A leucine on a strand of the target, a flavin reductase like domain protein, lay where all three complementarity-determining regions (CDRs) of a designed nanobody met. The structures and outcomes described here were computed rather than measured, and remain plausible but untested predictions.

The target sequence was: MLICLQKTHEENQLFIRNAVFAVNTLAGSHQQLADAFSGRIGLTQDERFDLAAWDVLATGAPTLKGALAVFDCRVISVQDHSTHHVLFGEVVALRSNADEEALIYLNRRYHTLEL

The starting nanobody sequence was: DVQLVESGGGLVQAGGSLRVSCAASGRPSRILLMGWFRQAPGKEREFVAAIIRLLDSTYYADSVKGRFTISRDSAKNTVYLQMNSLKPEDTAVYYCAANKEVILSNIHSLGLYNYWGQGTQVTVSS

Structure prediction before any mutation:
């Protein structure tokens, strides 16, 4: 698993310092959560996390209850590429809840895809 | 919720082969981890093999590596254990097990698996 983090966003330094991250794929019911975490809504980080229920798997990274899938990762390398850091993560735990609709963001609109 | 049904157990001669199957029903799309455990008379239940749907990765106990193969048929929500070069010490009840989540370091642990089948007897005669 890899993620690309823009260097100029100070929040992204926590992923490098903590050396863990979780990827949560969103269900159709998660539109408000997607808007909150994308920065379109002027919320504090605490207010964003208050919008859902979270737990942990193996790394201590927050994992979304009700996500379609969770990939819990430990960072194994960080590469510096121009404006971004590329974090390579080893998947050390997973969760699946793929009996709900997928949330799709396309052409500035939300859609759902039945799985 | 999720139900697991094993089939394919039986009597086989040493050196022979047997395939056991585990079909998942109910809400099988929530199952990420499927595996096999076995229990011989008077012994504790032990890990045999596991497969992870999203990673397509397989895991084996050292005692069965090279002889047993776990595989999955996604269309049927069915997991197979192909057992080759069978030995009398492979005689056991084989249990299908599953879970909605995986911690990879704990894949051999009984406690990781929340769903269990009834078991199928495999007997290897000498």

Residues were numbered sequentially along each chain, not by an antibody scheme. That leucine, target L94, was initially contacted by binder L32 in CDR1, L55 in CDR2 and V102 in CDR3. CDR3 ran alongside the strand, with binder K100, V102 and L104 forming backbone hydrogen bonds to the backbone of target S96, L94 and V92, respectively. Binder R53 hydrogen-bonded to target S96, binder L54 rested against target F71, and binder R30 formed a salt bridge with target D99.

Trial 1 changed R to Y at position 53 in CDR2, where the arginine had hydrogen-bonded to target S96. According to the prediction, the variant bound less well than the running best, which remained the starting design. It could not be placed on the target with confidence. A rigid tyrosine ring may have been unable to reproduce the reach of the long, flexible arginine.

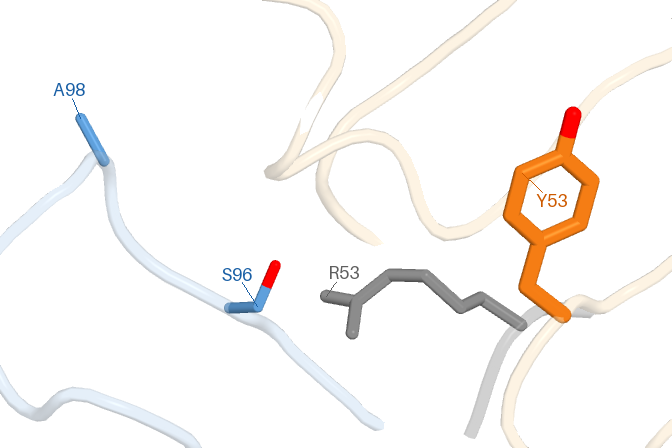
R to Y at binder position 53, with the old side chain in gray, the new one in orange, and target S96 and A98 in blue. These views use one predicted model apiece and draw its polar contacts as dashes; the text follows the consensus of the predictions, so the two can differ.

Trial 2 changed E to N at position 101 in CDR3, where the glutamate had lain against target R95. Modelled binding moved downward, and the mutation was dropped. No reliable pose emerged. Asparagine is shorter and uncharged, so it plausibly made a poorer neighbor for the long, positively charged arginine.

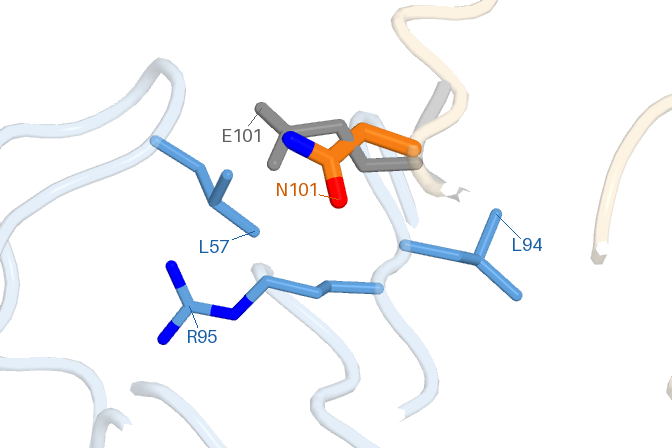
E to N at binder position 101, shown with target L57, L94 and R95.

Trial 3 changed V to L at position 102 in CDR3. The valine had packed against target L94 while their backbones shared a hydrogen bond. The mutation lowered predicted affinity and was discarded. The variant's placement was uncertain, but valine's compact, beta-branched side chain favors an extended backbone, and leucine may have suited the strand pairing less well.

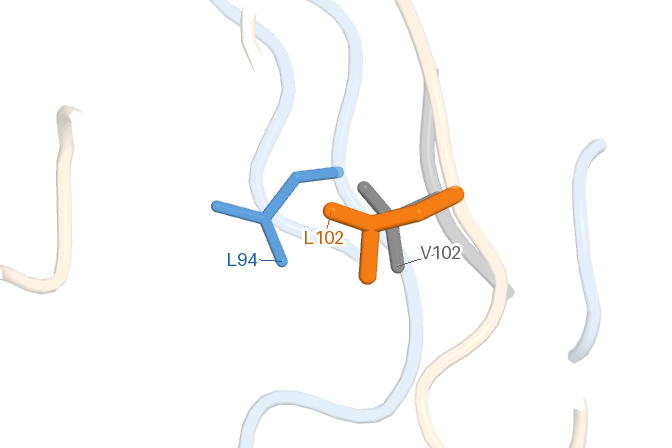
V to L at binder position 102, shown with target L94.

Trial 4 changed K to H at position 100 in CDR3, where the lysine had bonded to target S96, backbone to backbone. Under this mutation, computed affinity rose, and the variant became the running best. Histidine kept the bond and added packing against target R95. Its ring may have offered the arginine a flat surface, and removing a positive charge near that arginine could also have helped.

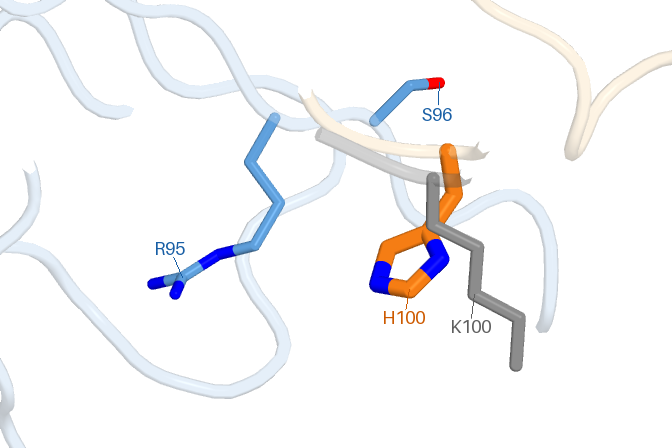
K to H at binder position 100, shown with target R95 and S96.

Trial 5 changed L to G at position 55 in CDR2, where the leucine had touched target L94. The predicted result was impaired binding, so the leucine stayed. Glycine made no lasting contact, and neighboring binder L54 lost a contact with target L94 that it had made in the running best. Removing the side chain probably uncovered hydrophobic surface and loosened the loop.

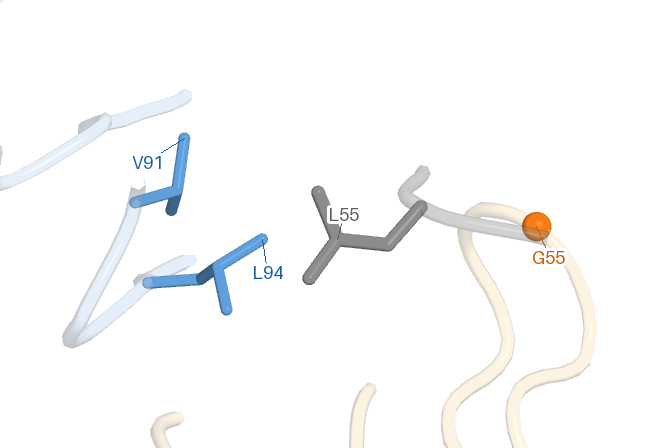
L to G at binder position 55, shown with target V91 and L94.

Trial 6 changed R to M at position 53, replacing the arginine bonded to target S96. The variant was predicted to bind far worse than the running best and was set aside. It had no dependable pose. Methionine is long and flexible but cannot donate a side-chain hydrogen bond, so this result and the tyrosine result suggested a need for both reach and a polar tip.

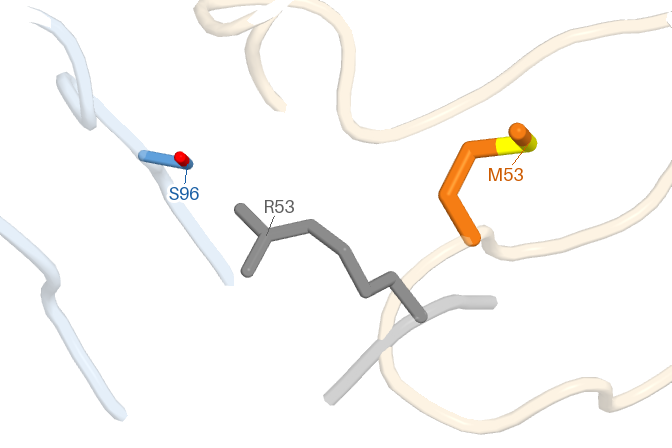
R to M at binder position 53, shown with target S96.

Trial 7 changed L to K at position 54 in CDR2, where the leucine had packed against target F71 and L94. In the model, binding fell steeply, and the running best was retained. The complex was too uncertain for new contacts to be assigned. A likely cost was bringing a charged group, which prefers water, onto an aromatic and aliphatic patch.

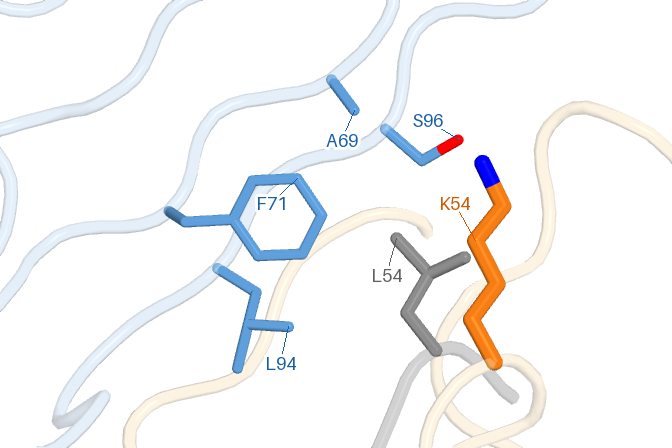
L to K at binder position 54, with the variant laid onto the earlier design's pose beside target A69, F71, L94 and S96.

Trial 8 changed L to I at position 55, where the leucine had rested on target L94. This left predicted affinity essentially unchanged, and the mutation was not adopted. Isoleucine still packed against target L94, although binder L54 no longer did. Set beside glycine, it suggested that hydrophobic bulk mattered more here than exact branching.

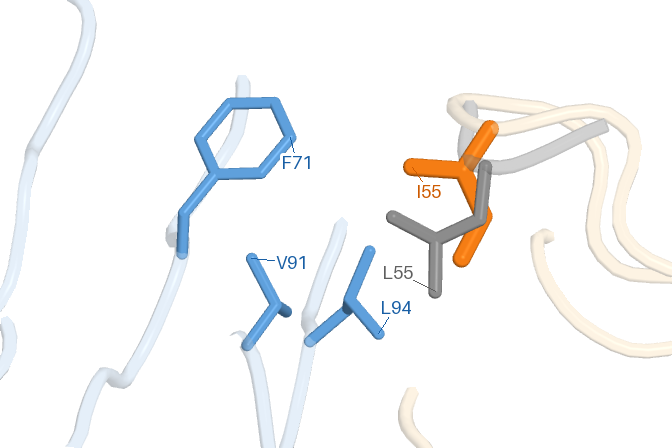
L to I at binder position 55, shown with target F71, V91 and L94.

Trial 9 changed P to N at position 28 in CDR1, where the proline had made no consistent contact with the target. Modelled affinity moved upward, and N28 joined H100 in the running best. The asparagine lay against target D99, in a loop beyond the strand, and made a backbone hydrogen bond to it. Packing was lost between binder L54 and target L94, and between binder H100 and target R95. The new loop contact apparently outweighed those losses, perhaps because replacing proline freed the backbone to approach the aspartate.

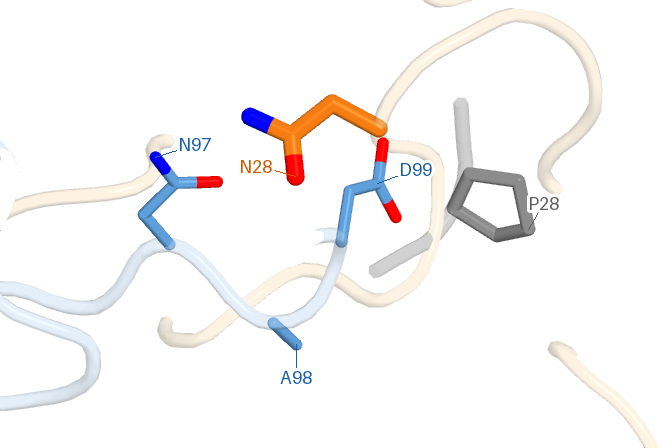
P to N at binder position 28, with the old binder laid onto the new pose beside target N97, A98 and D99.

Trial 10 changed I to F at position 31 in CDR1, where the isoleucine had no regular partner on the target. The model indicated a probable improvement in binding, and F31 was carried forward with N28 and H100. Phenylalanine had no regular partner either, so the contacts did not explain the gain.

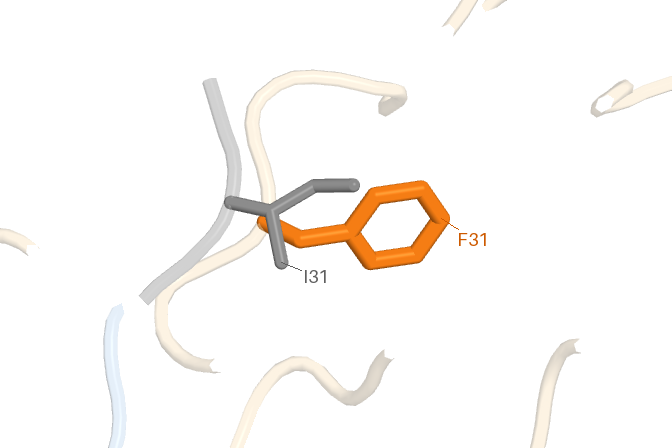
I to F at binder position 31, with no target residue close enough to be drawn.

Trial 11 changed V to W at position 102, where the valine had both packed against target L94 and paired with its backbone. According to the prediction, the variant bound far worse than the running best, and it was rejected. Tryptophan kept the backbone bond and spread across target V91, V92, A93 and L94. However, binder L54 shifted from target F71 to L94, and binder L104 lost the packing it had by then acquired on target L94. The large ring seemed to have gained its contacts by disturbing its neighbors.

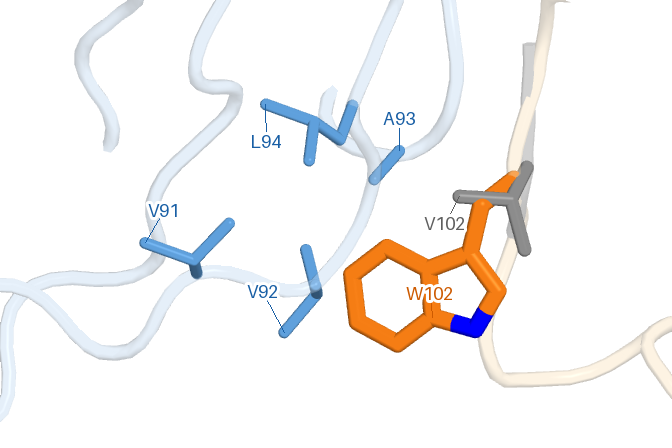
V to W at binder position 102, shown with target V91, V92, A93 and L94.

Trial 12 changed E to Q at position 101. In the running best, the glutamate both lay against target R95 and formed a salt bridge with it. Computed binding moved neither up nor down to any clear degree, and glutamate was kept. Glutamine gave up the salt bridge but packed against target L57 as well as R95. Either the charge contributed little, or the added packing compensated for its loss.

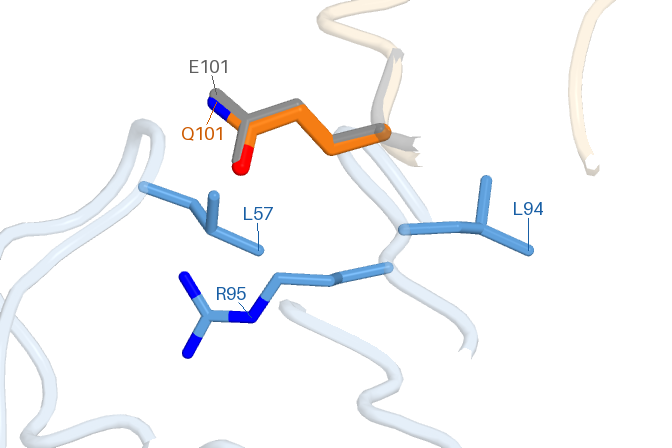
E to Q at binder position 101, shown with target L57, L94 and R95.

Trial 13 changed L to H at position 54, where the leucine now contacted only target F71. The mutation sharply lowered predicted affinity and was not retained. Histidine hydrogen-bonded to target S96 and no longer packed on the phenylalanine. A polar bond was apparently a poor exchange for that hydrophobic contact.

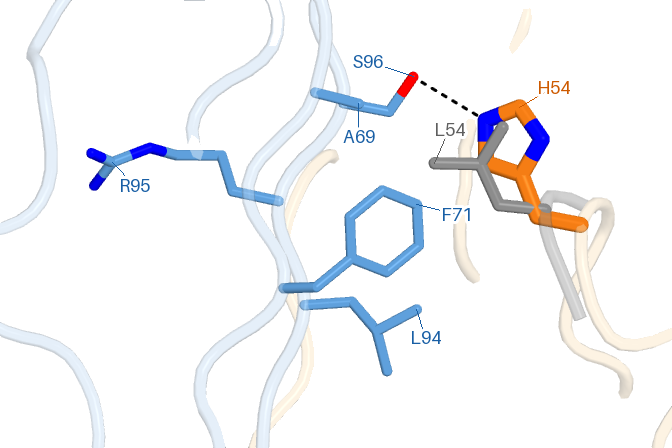
L to H at binder position 54, shown with target A69, F71, L94, R95 and S96.

Trial 14 changed V to Q at position 102, replacing the valine that lay against target L94 and bonded to its backbone. Under this mutation, expected affinity dropped a long way, and the running best stood. No trustworthy arrangement of the complex was found. Glutamine is polar and lacks beta branching, so it probably served neither the hydrophobic contact nor the strand geometry as well.

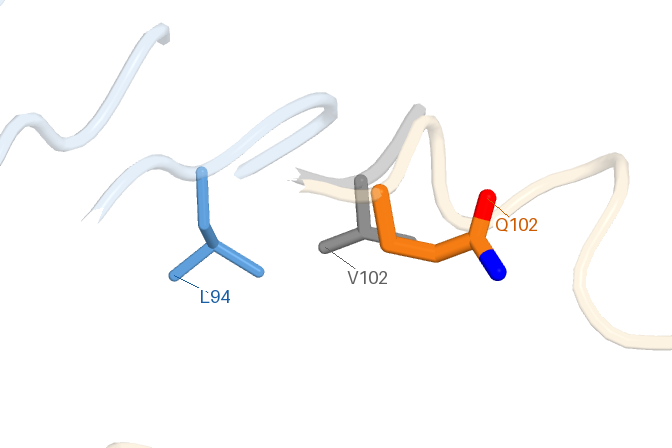
V to Q at binder position 102, shown with target L94.

Trial 15 changed V to F at position 102, the same partner of target L94. The predicted outcome was a severe impairment of binding, and valine was retained. The pose was again unresolved. Together with leucine and tryptophan, phenylalanine implied that hydrophobicity was not enough, and that this position called for a compact side chain.

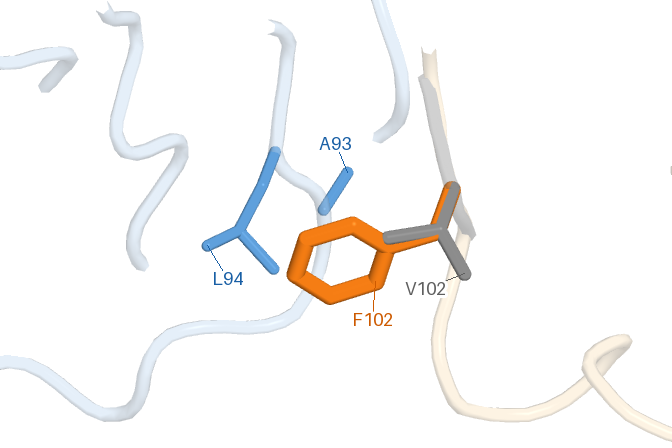
V to F at binder position 102, with the variant laid onto the earlier design's pose beside target A93 and L94.

Trial 16 changed L to E at position 54, replacing the leucine that rested on target F71. The variant was predicted to bind much more weakly than the running best and was discarded. Glutamate only grazed target S96, while binder R30 gained a hydrogen bond to the backbone of target A98. Because lysine, histidine and glutamate all fared badly, the common cause was more likely the loss of a nonpolar side chain than any particular charge.

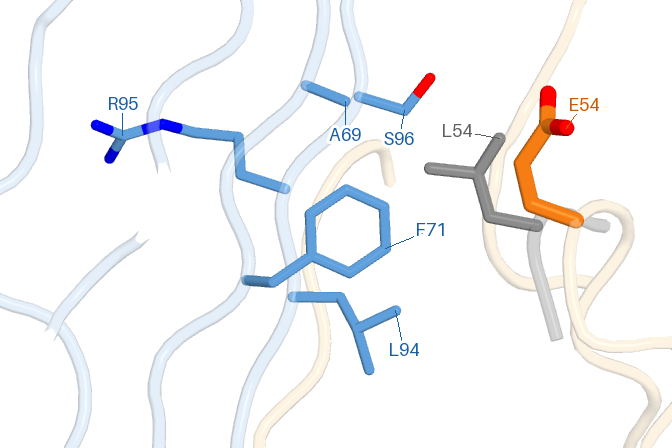
L to E at binder position 54, shown with target A69, F71, L94, R95 and S96.

Trial 17 changed E to Y at position 101, where the glutamate had packed and formed a salt bridge with target R95. Per the model, binding declined relative to the running best, and the mutation was dropped. Tyrosine still lay against the arginine but lost the salt bridge, without the extra contact to target L57 that glutamine had made. Taken with asparagine, this suggested a preference for a flexible polar side chain of glutamate's length.

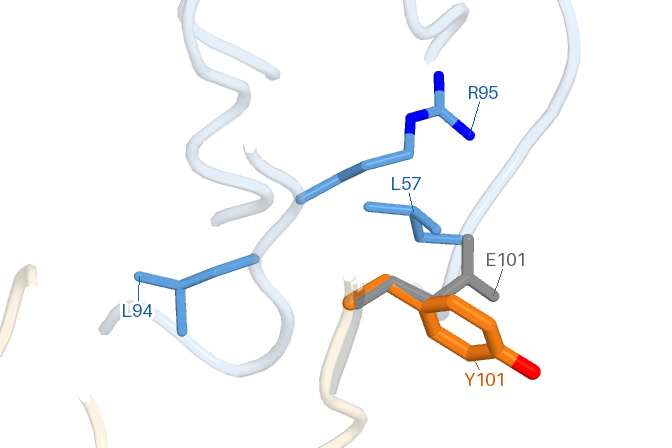
E to Y at binder position 101, shown with target L57, L94 and R95.

The best design overall came from trial 10 and combined P to N at position 28, I to F at position 31 and K to H at position 100. It was predicted to bind far better than the starting design, and its interface was modelled with moderate confidence.

Its sequence was: DVQLVESGGGLVQAGGSLRVSCAASGRNSRFLLMGWFRQAPGKEREFVAAIIRLLDSTYYADSVKGRFTISRDSAKNTVYLQMNSLKPEDTAVYYCAANHEVILSNIHSLGLYNYWGQGTQVTVSS

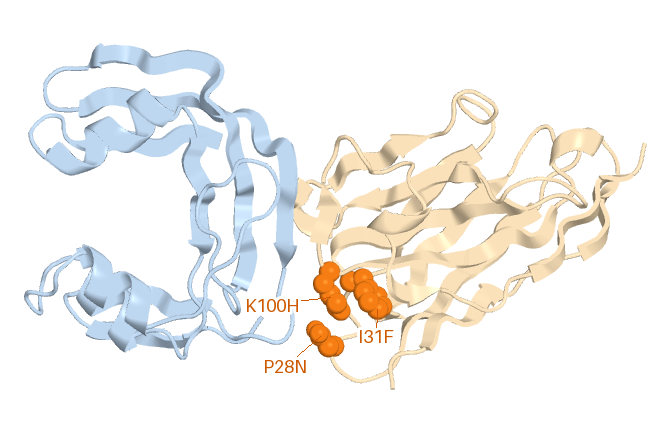
The whole final complex, with the target in pale blue, the binder in pale orange, and the side chains that differ from the start as orange spheres.

Against this target, the predictions favored a binder whose CDR3 paired with the strand from target V92 to S96, through the backbones of binder positions 100, 102 and 104. Position 102 did best with a small, beta-branched valine against target L94, accompanied by binder L32 and L104, neither of which was varied. Histidine was preferred to lysine at position 100, and glutamate or glutamine suited position 101 beside target R95. In CDR2, the model favored arginine at position 53 to reach target S96, leucine at position 54 against target F71, and leucine or isoleucine at position 55 against target L94. In CDR1, it favored asparagine over proline at position 28, next to target D99, and phenylalanine at position 31 for no evident reason.

The predictions argued against larger or polar residues at binder position 102, charged or polar residues at 54, glycine at 55, tyrosine or methionine at 53, and a shorter or aromatic side chain at 101. New contacts did not raise predicted affinity when they came at the expense of the hydrophobic packing on target F71.